Researcher: How does an antibody grip a site where exposed aromatic rings lie among both acidic and basic side chains? That is the problem posed by the RNA-binding domain of transcription termination factor Rho 1 from Ehrlichia chaffeensis.

The target is: AAIGGGVVEILSDGFGFLRSPEANYAASGDDVYISAGQIKKFNLRTGDIVSGEIRAPSEKERYFTLVKAHSINFTD

The starting antibody Fv is: VH: QVQLVQSGAEVKKPGASVKVSCKASGYTSTDFMIHWVRQAPGQGLEWMGYIIMEFGSIKYNEKFKGKATMTSDTSASTAYMELSSLRSDDTAVYYCARFNIPSYEDDYWGQGTTVTVSS VL: DIVMTQSPSTLSASVGDRVTITCKASQSIDHRVAWYQQKPGKAPKLLISDANRLASGVPSRFSGSGSGTEFTLTISSLQPDDFATYFCQQRYVSPSTFGQGTKLEIK

Structure prediction before any mutation:
């Protein structure tokens, strides 16, 4: 499984993205999608630093997706 | 295929309450979110908030806090919105919808529920 | 709240015309705009998401563009089925908000 990480940005619909330093934390097609369910489950907030397992987009998807969080703000 | 089927039209008097249902079918994802949108007669669309079905977590548009109460019953795949202390300006068509997510899925909208508040 | 201002409010056009509807946001919303078509008595139907992503089953004569504060919906060759009301929606800052709508009428 691939590992990814970044800084959480939560959007109005309740889902979010992990923004990366490579894009200077701006929106990028390489950002990792975080579902609203995961944000709620882990009580994530914009600005949190997350790393974890990611999966590649399937045929109809645009973004990598977070599948398992390993650390949040450098703790589990 | 995802379908959203709403409860039927309601006619209510001022001061009453109404509970609109939205049953989702053809969908099993744990991240199923239902948005509520209203449209007063001859007017545009107004976002009321969303509920995350599995967790029952809610985000309200501040304008509708105290007026609307959103709930869900995940075993029945059904979201509810209750409107309290109805007034004539609550007369509208109320839609439930699943907005697309960046990953892929299209929007799905219920057929709408007309709530008419008249004395 | 972010105000989404559509122009024009009403547009008269003929079958075969190229039409453009503009939506301006009161502040930057990145690319988080959706466009909808609504016919009388029906729920809105998604046409475009994320400013330029065509929804499934939507004819290719529909296209979208823009980012930041100004967005457009274009119909390259108007068909009879396209006479409807069109709305934009921002999905960037809570609360999500819609434009006031553009009624596209047959000339």
């Amino acid at each position: 499984a691939a590992i990814g990480g970044g800084v959480v940005e939560i959007l109005s619909d309740g889902f979010g993205f992990l923004r990366s330093p490579e894009a200077n934390y701006a929106a990028s097609g390489d950002d990792v999608y975080i579902s609203a369910g995961q944000i709620k489950k882990f009580n994530l907030r914009t600005g949190d630093i997350v790393s974890g397992e990611i999966r590649a987009p399937s045929e109809k998807e645009r973004y990598f997706t977070l599948v398992k969080a390993h650390s949040i703000n450098f703790t589990d | 295929q995802v379908q959203l089927v709403q409860s039927g039209a309601e006619v209510k008097k001022p001061g009453a309450s109404v509970k609109v249902s939205c049953k989702a079918s053809g969908y099993t994802s744990t991240d199923f979110m239902i948005h509520w949108v209203r449209q007063a007669p001859g007017q545009g669309l107004e976002w009321m908030g969303y509920i995350i079905m599995e967790f029952g977590s809610i985000k309200y548009n501040e304008k509708f806090k105290g007026k609307a109460t959103m709930t869900s019953d995940t075993s029945a795949s059904t979201a509810y919105m209750e409107l309290s202390s109805l007034r004539s300006d609550d007369t509208a068509v109320y839609y439930c919808a699943r907005f697309n997510i960046p990953s892929y899925e299209d929007d799905y909208w219920g057929q709408g529920t007309t709530v008419t508040v008249s004395s | 709240d972010i105000v989404m201002t559509q122009s024009p409010s009403t547009l008269s056009a003929s079958v075969g015309d190229r039409v453009t509807i503009t939506c301006k946001a009161s502040q930057s919303i990145d690319h988080r705009v959706a466009w909808y078509q609504q016919k009388p008595g029906k729920a809105p139907k998604l046409l475009i998401s994320d400013a330029n992503r065509l929804a499934s089953g939507v004819p290719s004569r529909f296209s979208g563009s823009g980012s930041g504060t100004e967005f457009t919906l274009t119909i390259s060759s108007l068909q009879p089925d396209d006479f409807a009301t069109y709305f934009c929606q921002q999905r960037y800052v809570s609360p999500s908000t819609f434009g006031q709508g553009t009624k596209l009428e047959i000339k």

Modeller: All structures and binding outcomes here are computed, not measured. Numbering is sequential along each chain. Antibody residues are marked heavy or light, and the rest are the target's. The parent sequence means the best design so far.

Researcher: Could light D30V give the antibody a tighter hold?

Modeller: Yes, a tighter hold is predicted. In CDR-L1, aspartate only grazes target A27 and valine makes no lasting contact, so the contacts don't explain the gain. This variant becomes the parent sequence.

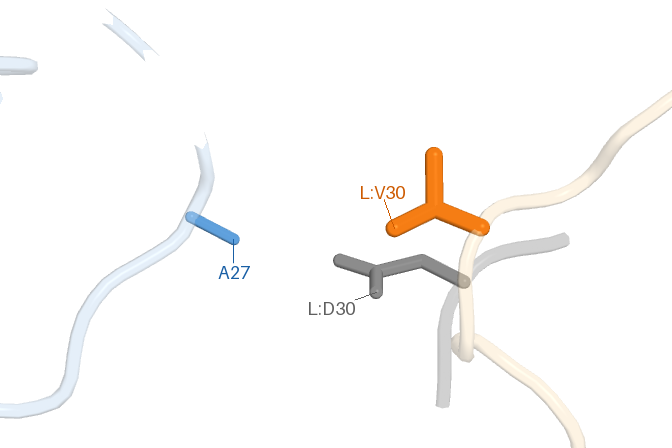
Light D30V near target A27, with the old side chain gray, the new one orange and the target blue. The close-ups each come from a single predicted structure, whose polar contacts are dashed; the text goes by what most predictions agree on, which may be fewer bonds.

Researcher: Good or bad for binding: heavy S57W and Y104Q with light R53E and S94K?

Modeller: Very bad, by prediction. The original residues rest against target K40, K60, R62 and S12, respectively. The variant cannot be placed reliably, so its contacts are unknown and no single substitution can be blamed. All are dropped.

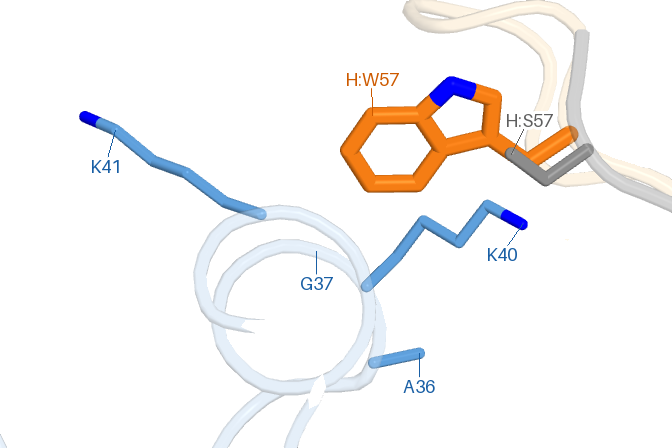
Heavy S57W with target A36, G37, K40 and K41.

Researcher: Does heavy I52F strengthen binding?

Modeller: No, modelled binding stays roughly where it was. In CDR-H2, isoleucine meets A36 on a target helix. Phenylalanine also reaches G37 and K40, but heavy F55 loses G37, suggesting that contact is largely redistributed. Isoleucine stays.

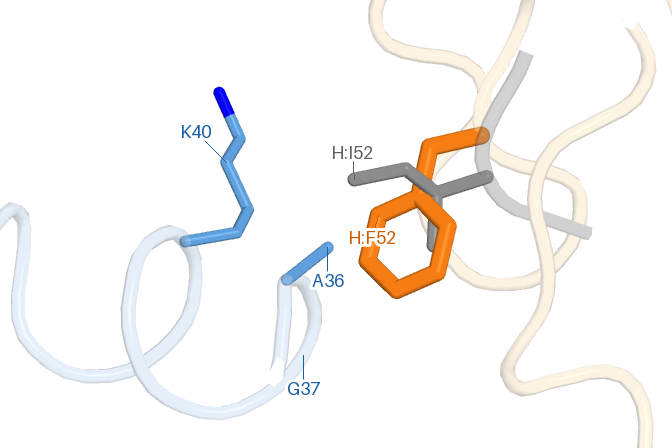
Heavy I52F with target A36, G37 and K40.

Researcher: Is heavy S103D with light R91K, V93Y and S94A favourable or unfavourable?

Modeller: Favourable in the prediction, and all four carry forward. In CDR-L3, light K91 keeps arginine's contacts with target S12 and D13 and adds a salt bridge to D13. Light 93 still skims S12, and light 94 still rests on it. Heavy D103 stays against E61, now pairing like charges. The bridge may drive the gain, but this variant doesn't isolate it.

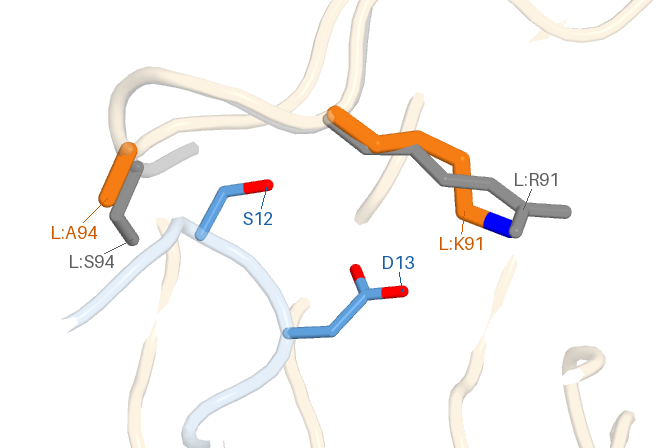
Light R91K and S94A with target S12 and D13.

Researcher: Predict the consequence of heavy P102L with light V33L, Y92R and Y93I.

Modeller: Probably much weaker engagement. In CDR-H3, proline lies against target F15, Y33 and Y63, while leucine here keeps only Y33. Light R92 forms a salt bridge to E9 but gives up tyrosine's packing against E9 and L11. Light 33 and 93 remain peripheral. Either packing loss could matter, and the parent sequence stands.

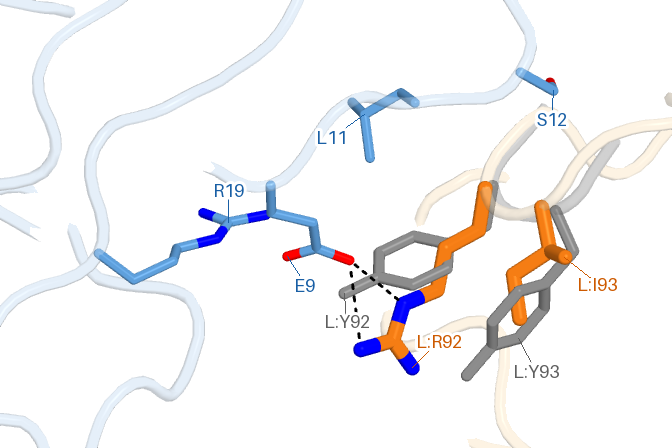
Light Y92R and Y93I with target E9, L11, S12 and R19.

Researcher: Could light R32Y tighten the hold?

Modeller: Yes, the predicted hold is far tighter. Arginine in CDR-L1 contacts target L11 and F15 and bridges to D13. Tyrosine keeps L11 and hydrogen-bonds to R19, while new backbone hydrogen bonds link heavy P102 to R62 and light K91 to S12. A neutral ring plausibly suits a spot between leucine and arginine better than a positive charge does. It joins the parent sequence.

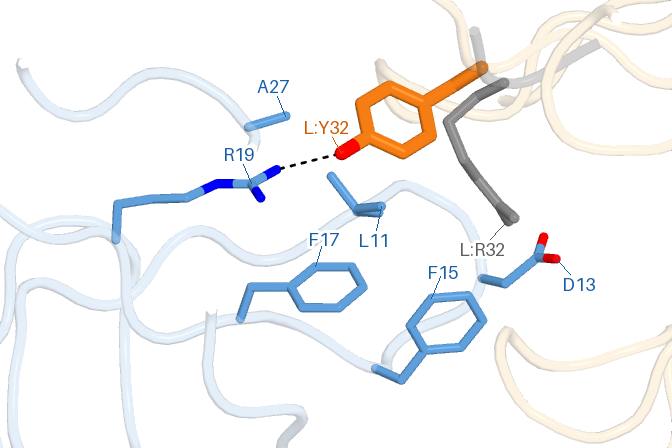
Light R32Y with target L11, D13, F15 and R19.

Researcher: Good or bad: light K91L?

Modeller: Very bad for computed binding. The backbone hydrogen bonds to target S12 survive, but leucine loses both the packing and the salt bridge with D13. That acidic loop residue seems to need a positive partner, which light 32 no longer supplies. Lysine stays.

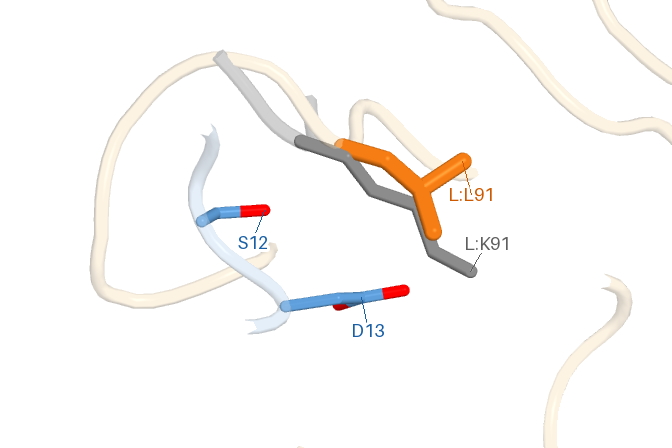
Light K91L with target S12 and D13.

Researcher: Does heavy I52V strengthen the grip?

Modeller: No, predicted binding is about the same. The shorter valine only brushes target A36 and G37, where isoleucine sits against A36. With phenylalanine also neutral, this position appears tolerant of different hydrophobic sizes. The parent sequence is unchanged.

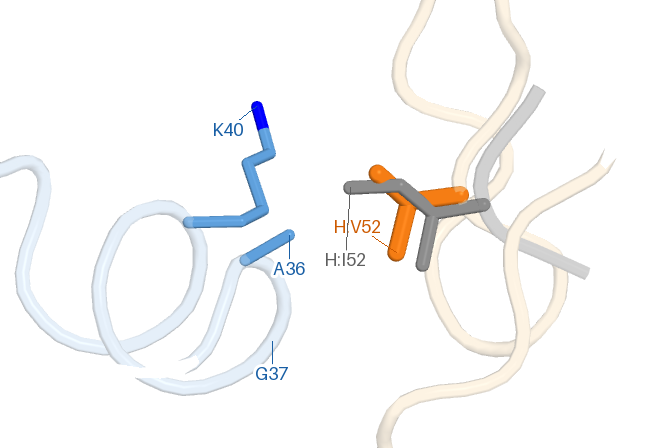
Heavy I52V with target A36, G37 and K40.

Researcher: State whether heavy P102S is favourable or unfavourable.

Modeller: Strongly unfavourable, as modelled. Proline covers target F15, F17, Y33 and Y63. Serine leaves those rings and merely skims K60, E61 and R62, probably because it is too small and polar to cover an aromatic patch. Proline stays.

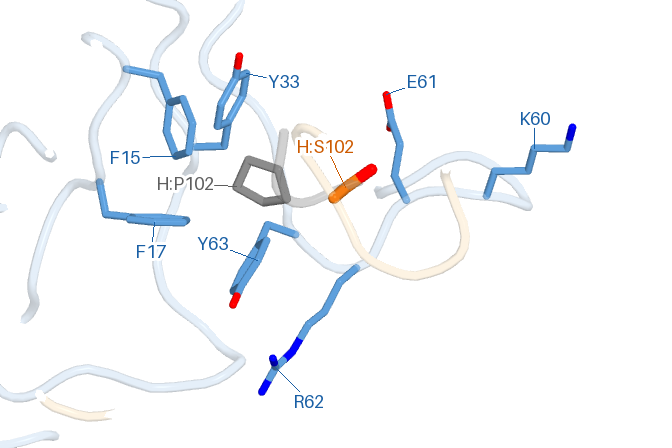
Heavy P102S with target F15, F17, Y33, R62 and Y63.

Researcher: What should heavy F55Y, F99Y, I101L and D103R do to engagement?

Modeller: The prediction is weaker engagement. Heavy Y55 keeps target G37 and K40, and heavy Y99 settles onto D13, but heavy L101 loosens from F15. Heavy R103 bridges to E61 while approaching the positive target R55. These effects can't be separated here, and none of the substitutions is kept.

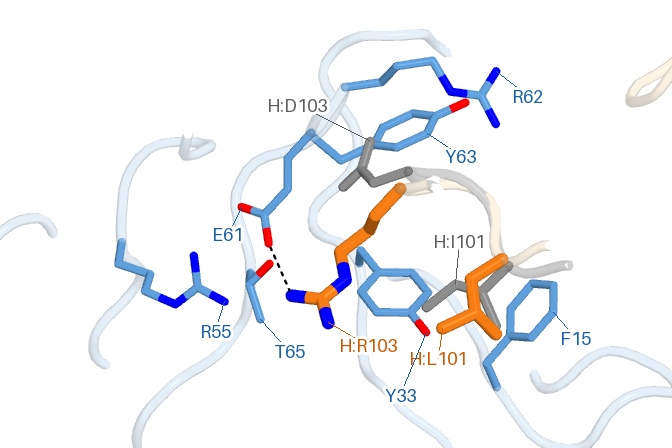
Heavy D103R and I101L with target F15, Y33, R55 and E61.

Researcher: Could heavy P102L alone give a tighter hold?

Modeller: No, the expected hold stays similar. Leucine loses target F17 and the backbone hydrogen bond to R62 but still covers F15, Y33 and Y63. Set beside serine, this suggests that nonpolar coverage matters more than proline's ring itself. The parent sequence keeps proline.

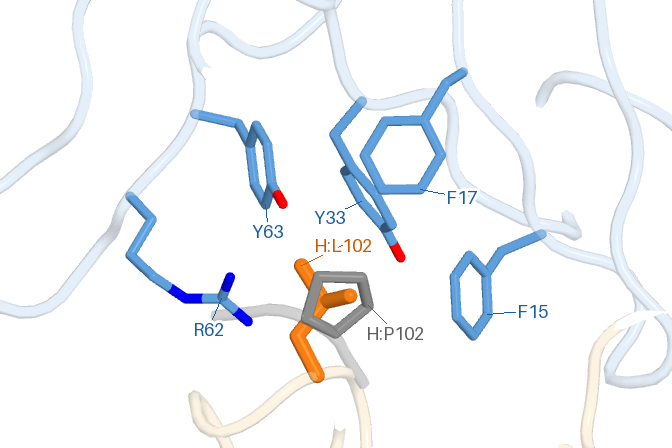
Heavy P102L with target F15, F17, Y33 and Y63.

Researcher: Is light R53Y good or bad for binding?

Modeller: Neither, in the prediction. Both side chains reach from CDR-L2 to lie against target R62. Tyrosine removes a like-charge pairing, but heavy P102 loses its hydrogen bond to R62, so the changes may cancel. Arginine stays.

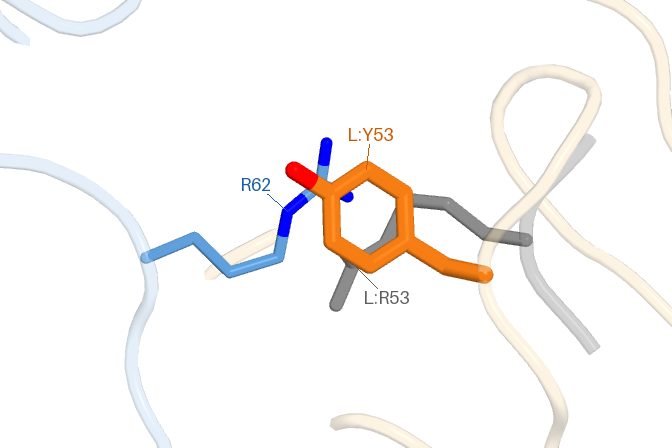
Light R53Y with target R62.

Researcher: Does heavy D103R by itself strengthen binding?

Modeller: No, computed binding gets weaker. Arginine turns the like-charge pairing with target E61 into a salt bridge, but it comes close to target R55. The hydrogen bonds from heavy 102 and 103 to R62 also disappear. Those costs apparently outweigh the bridge, so aspartate stays.

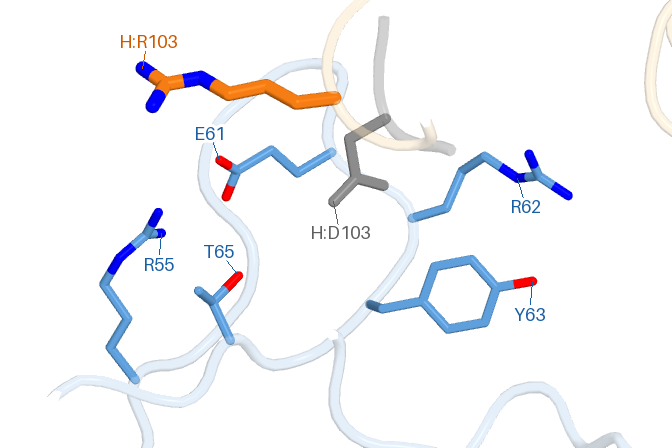
Heavy D103R with target R55, E61 and R62.

Researcher: Favourable or unfavourable: light H31V?

Modeller: Neither; the prediction looks neutral. Histidine hardly reaches target A27 and valine has no stable contact, as fits a position on the rim of the interface. It is not adopted.

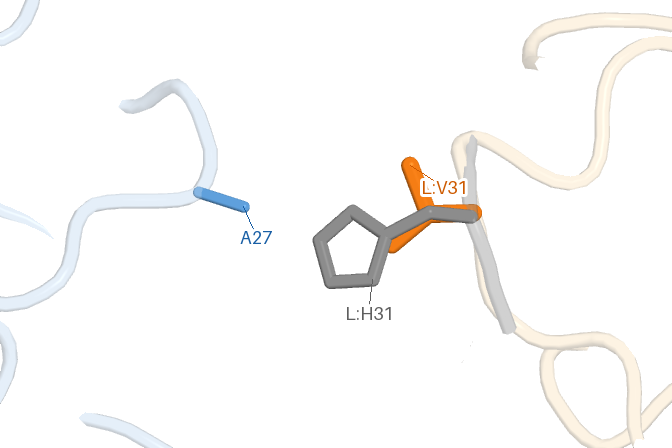
Light H31V with target A27.

Researcher: Predict the effect of heavy S57D and P102L with light R53Y and Y92R.

Modeller: Probably much weaker engagement. Heavy D57 adds a salt bridge to target K40 and light Y53 keeps R62, but heavy L102 retains only Y33 of the aromatic patch. Light R92 bridges to E9, loses L11 and nears the positive R19. Heavy P102L and light R53Y are each neutral alone, so suspicion falls on light Y92R, heavy S57D or the combination. The parent sequence stands.

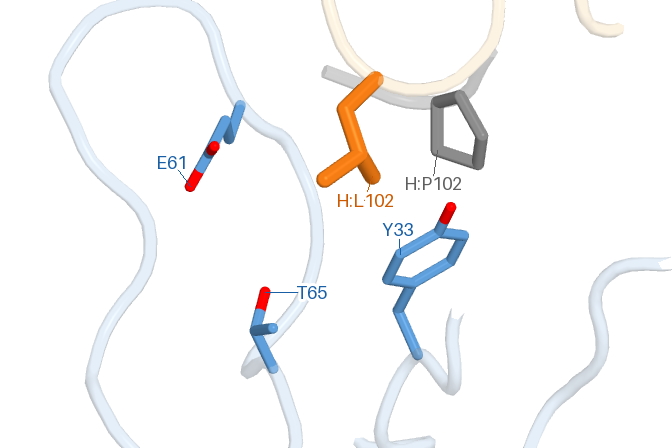
Heavy P102L with target Y33, E61 and T65, the old antibody laid onto the new pose.

Researcher: Could heavy M33H, Y50N and P102I with light D50E tighten the hold?

Modeller: No, a far looser hold is predicted. Heavy H33 leaves target A36 for D13 and F15, and heavy N50 trades packing against D13 and G14 for hydrogen bonds to D13. Light E50 keeps the bridge to R62 and adds a hydrogen bond to Y63. Of the aromatic rings, heavy I102 keeps only Y33. New polar contacts may not repay the lost packing, though no substitution is isolated. All are dropped.

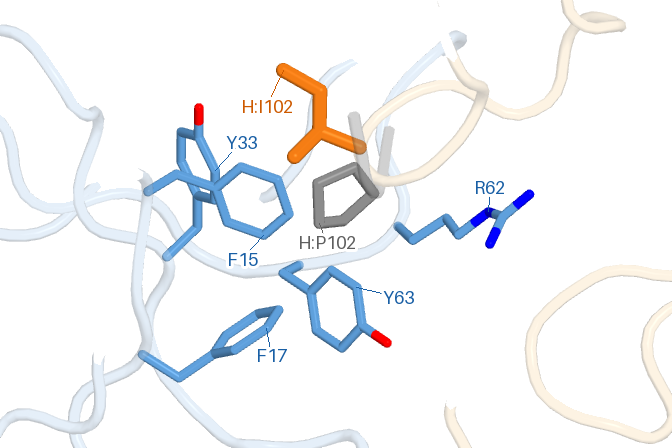
Heavy P102I with target F15, F17, Y33 and Y63.

Researcher: Which design is best overall?

Modeller: The one carrying heavy S103D and light D30V, R32Y, R91K, V93Y and S94A. It is predicted to bind far better than the start, with a confidently modelled interface.

Its sequence is: VH: QVQLVQSGAEVKKPGASVKVSCKASGYTSTDFMIHWVRQAPGQGLEWMGYIIMEFGSIKYNEKFKGKATMTSDTSASTAYMELSSLRSDDTAVYYCARFNIPDYEDDYWGQGTTVTVSS VL: DIVMTQSPSTLSASVGDRVTITCKASQSIVHYVAWYQQKPGKAPKLLISDANRLASGVPSRFSGSGSGTEFTLTISSLQPDDFATYFCQQKYYAPSTFGQGTKLEIK

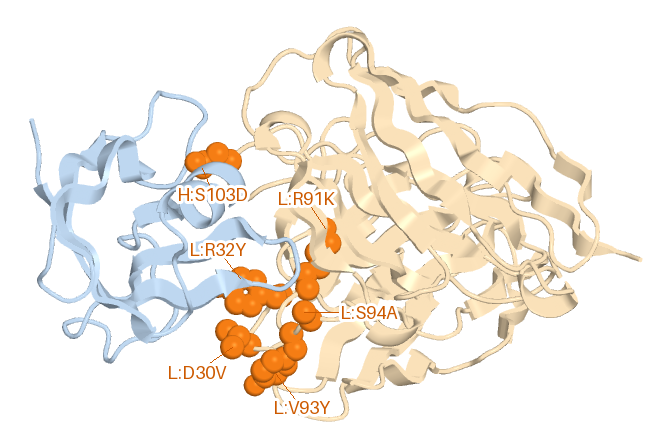
The final complex, with the target pale blue, the antibody pale orange and the substituted side chains as orange spheres.

Researcher: What does this target want from a binder?

Modeller: The predictions favour a nonpolar residue at heavy 102 covering the aromatic patch of target F15, F17, Y33 and Y63: proline, with leucine tolerated as a lone substitution. They favour lysine at light 91 to pair with D13, and tyrosine at light 32 to meet L11 and R19. Tyrosine at light 92, against E9 and L11, also looks worth keeping, though it is never changed alone. Heavy 52 and light 31 and 53 accept the alternatives tried singly.

They argue against a small polar residue at heavy 102, a hydrophobic replacement for light K91, and arginine at heavy 103. On a surface of such mixed charge, a new salt bridge has to be weighed against the like charges nearby and the contacts it displaces.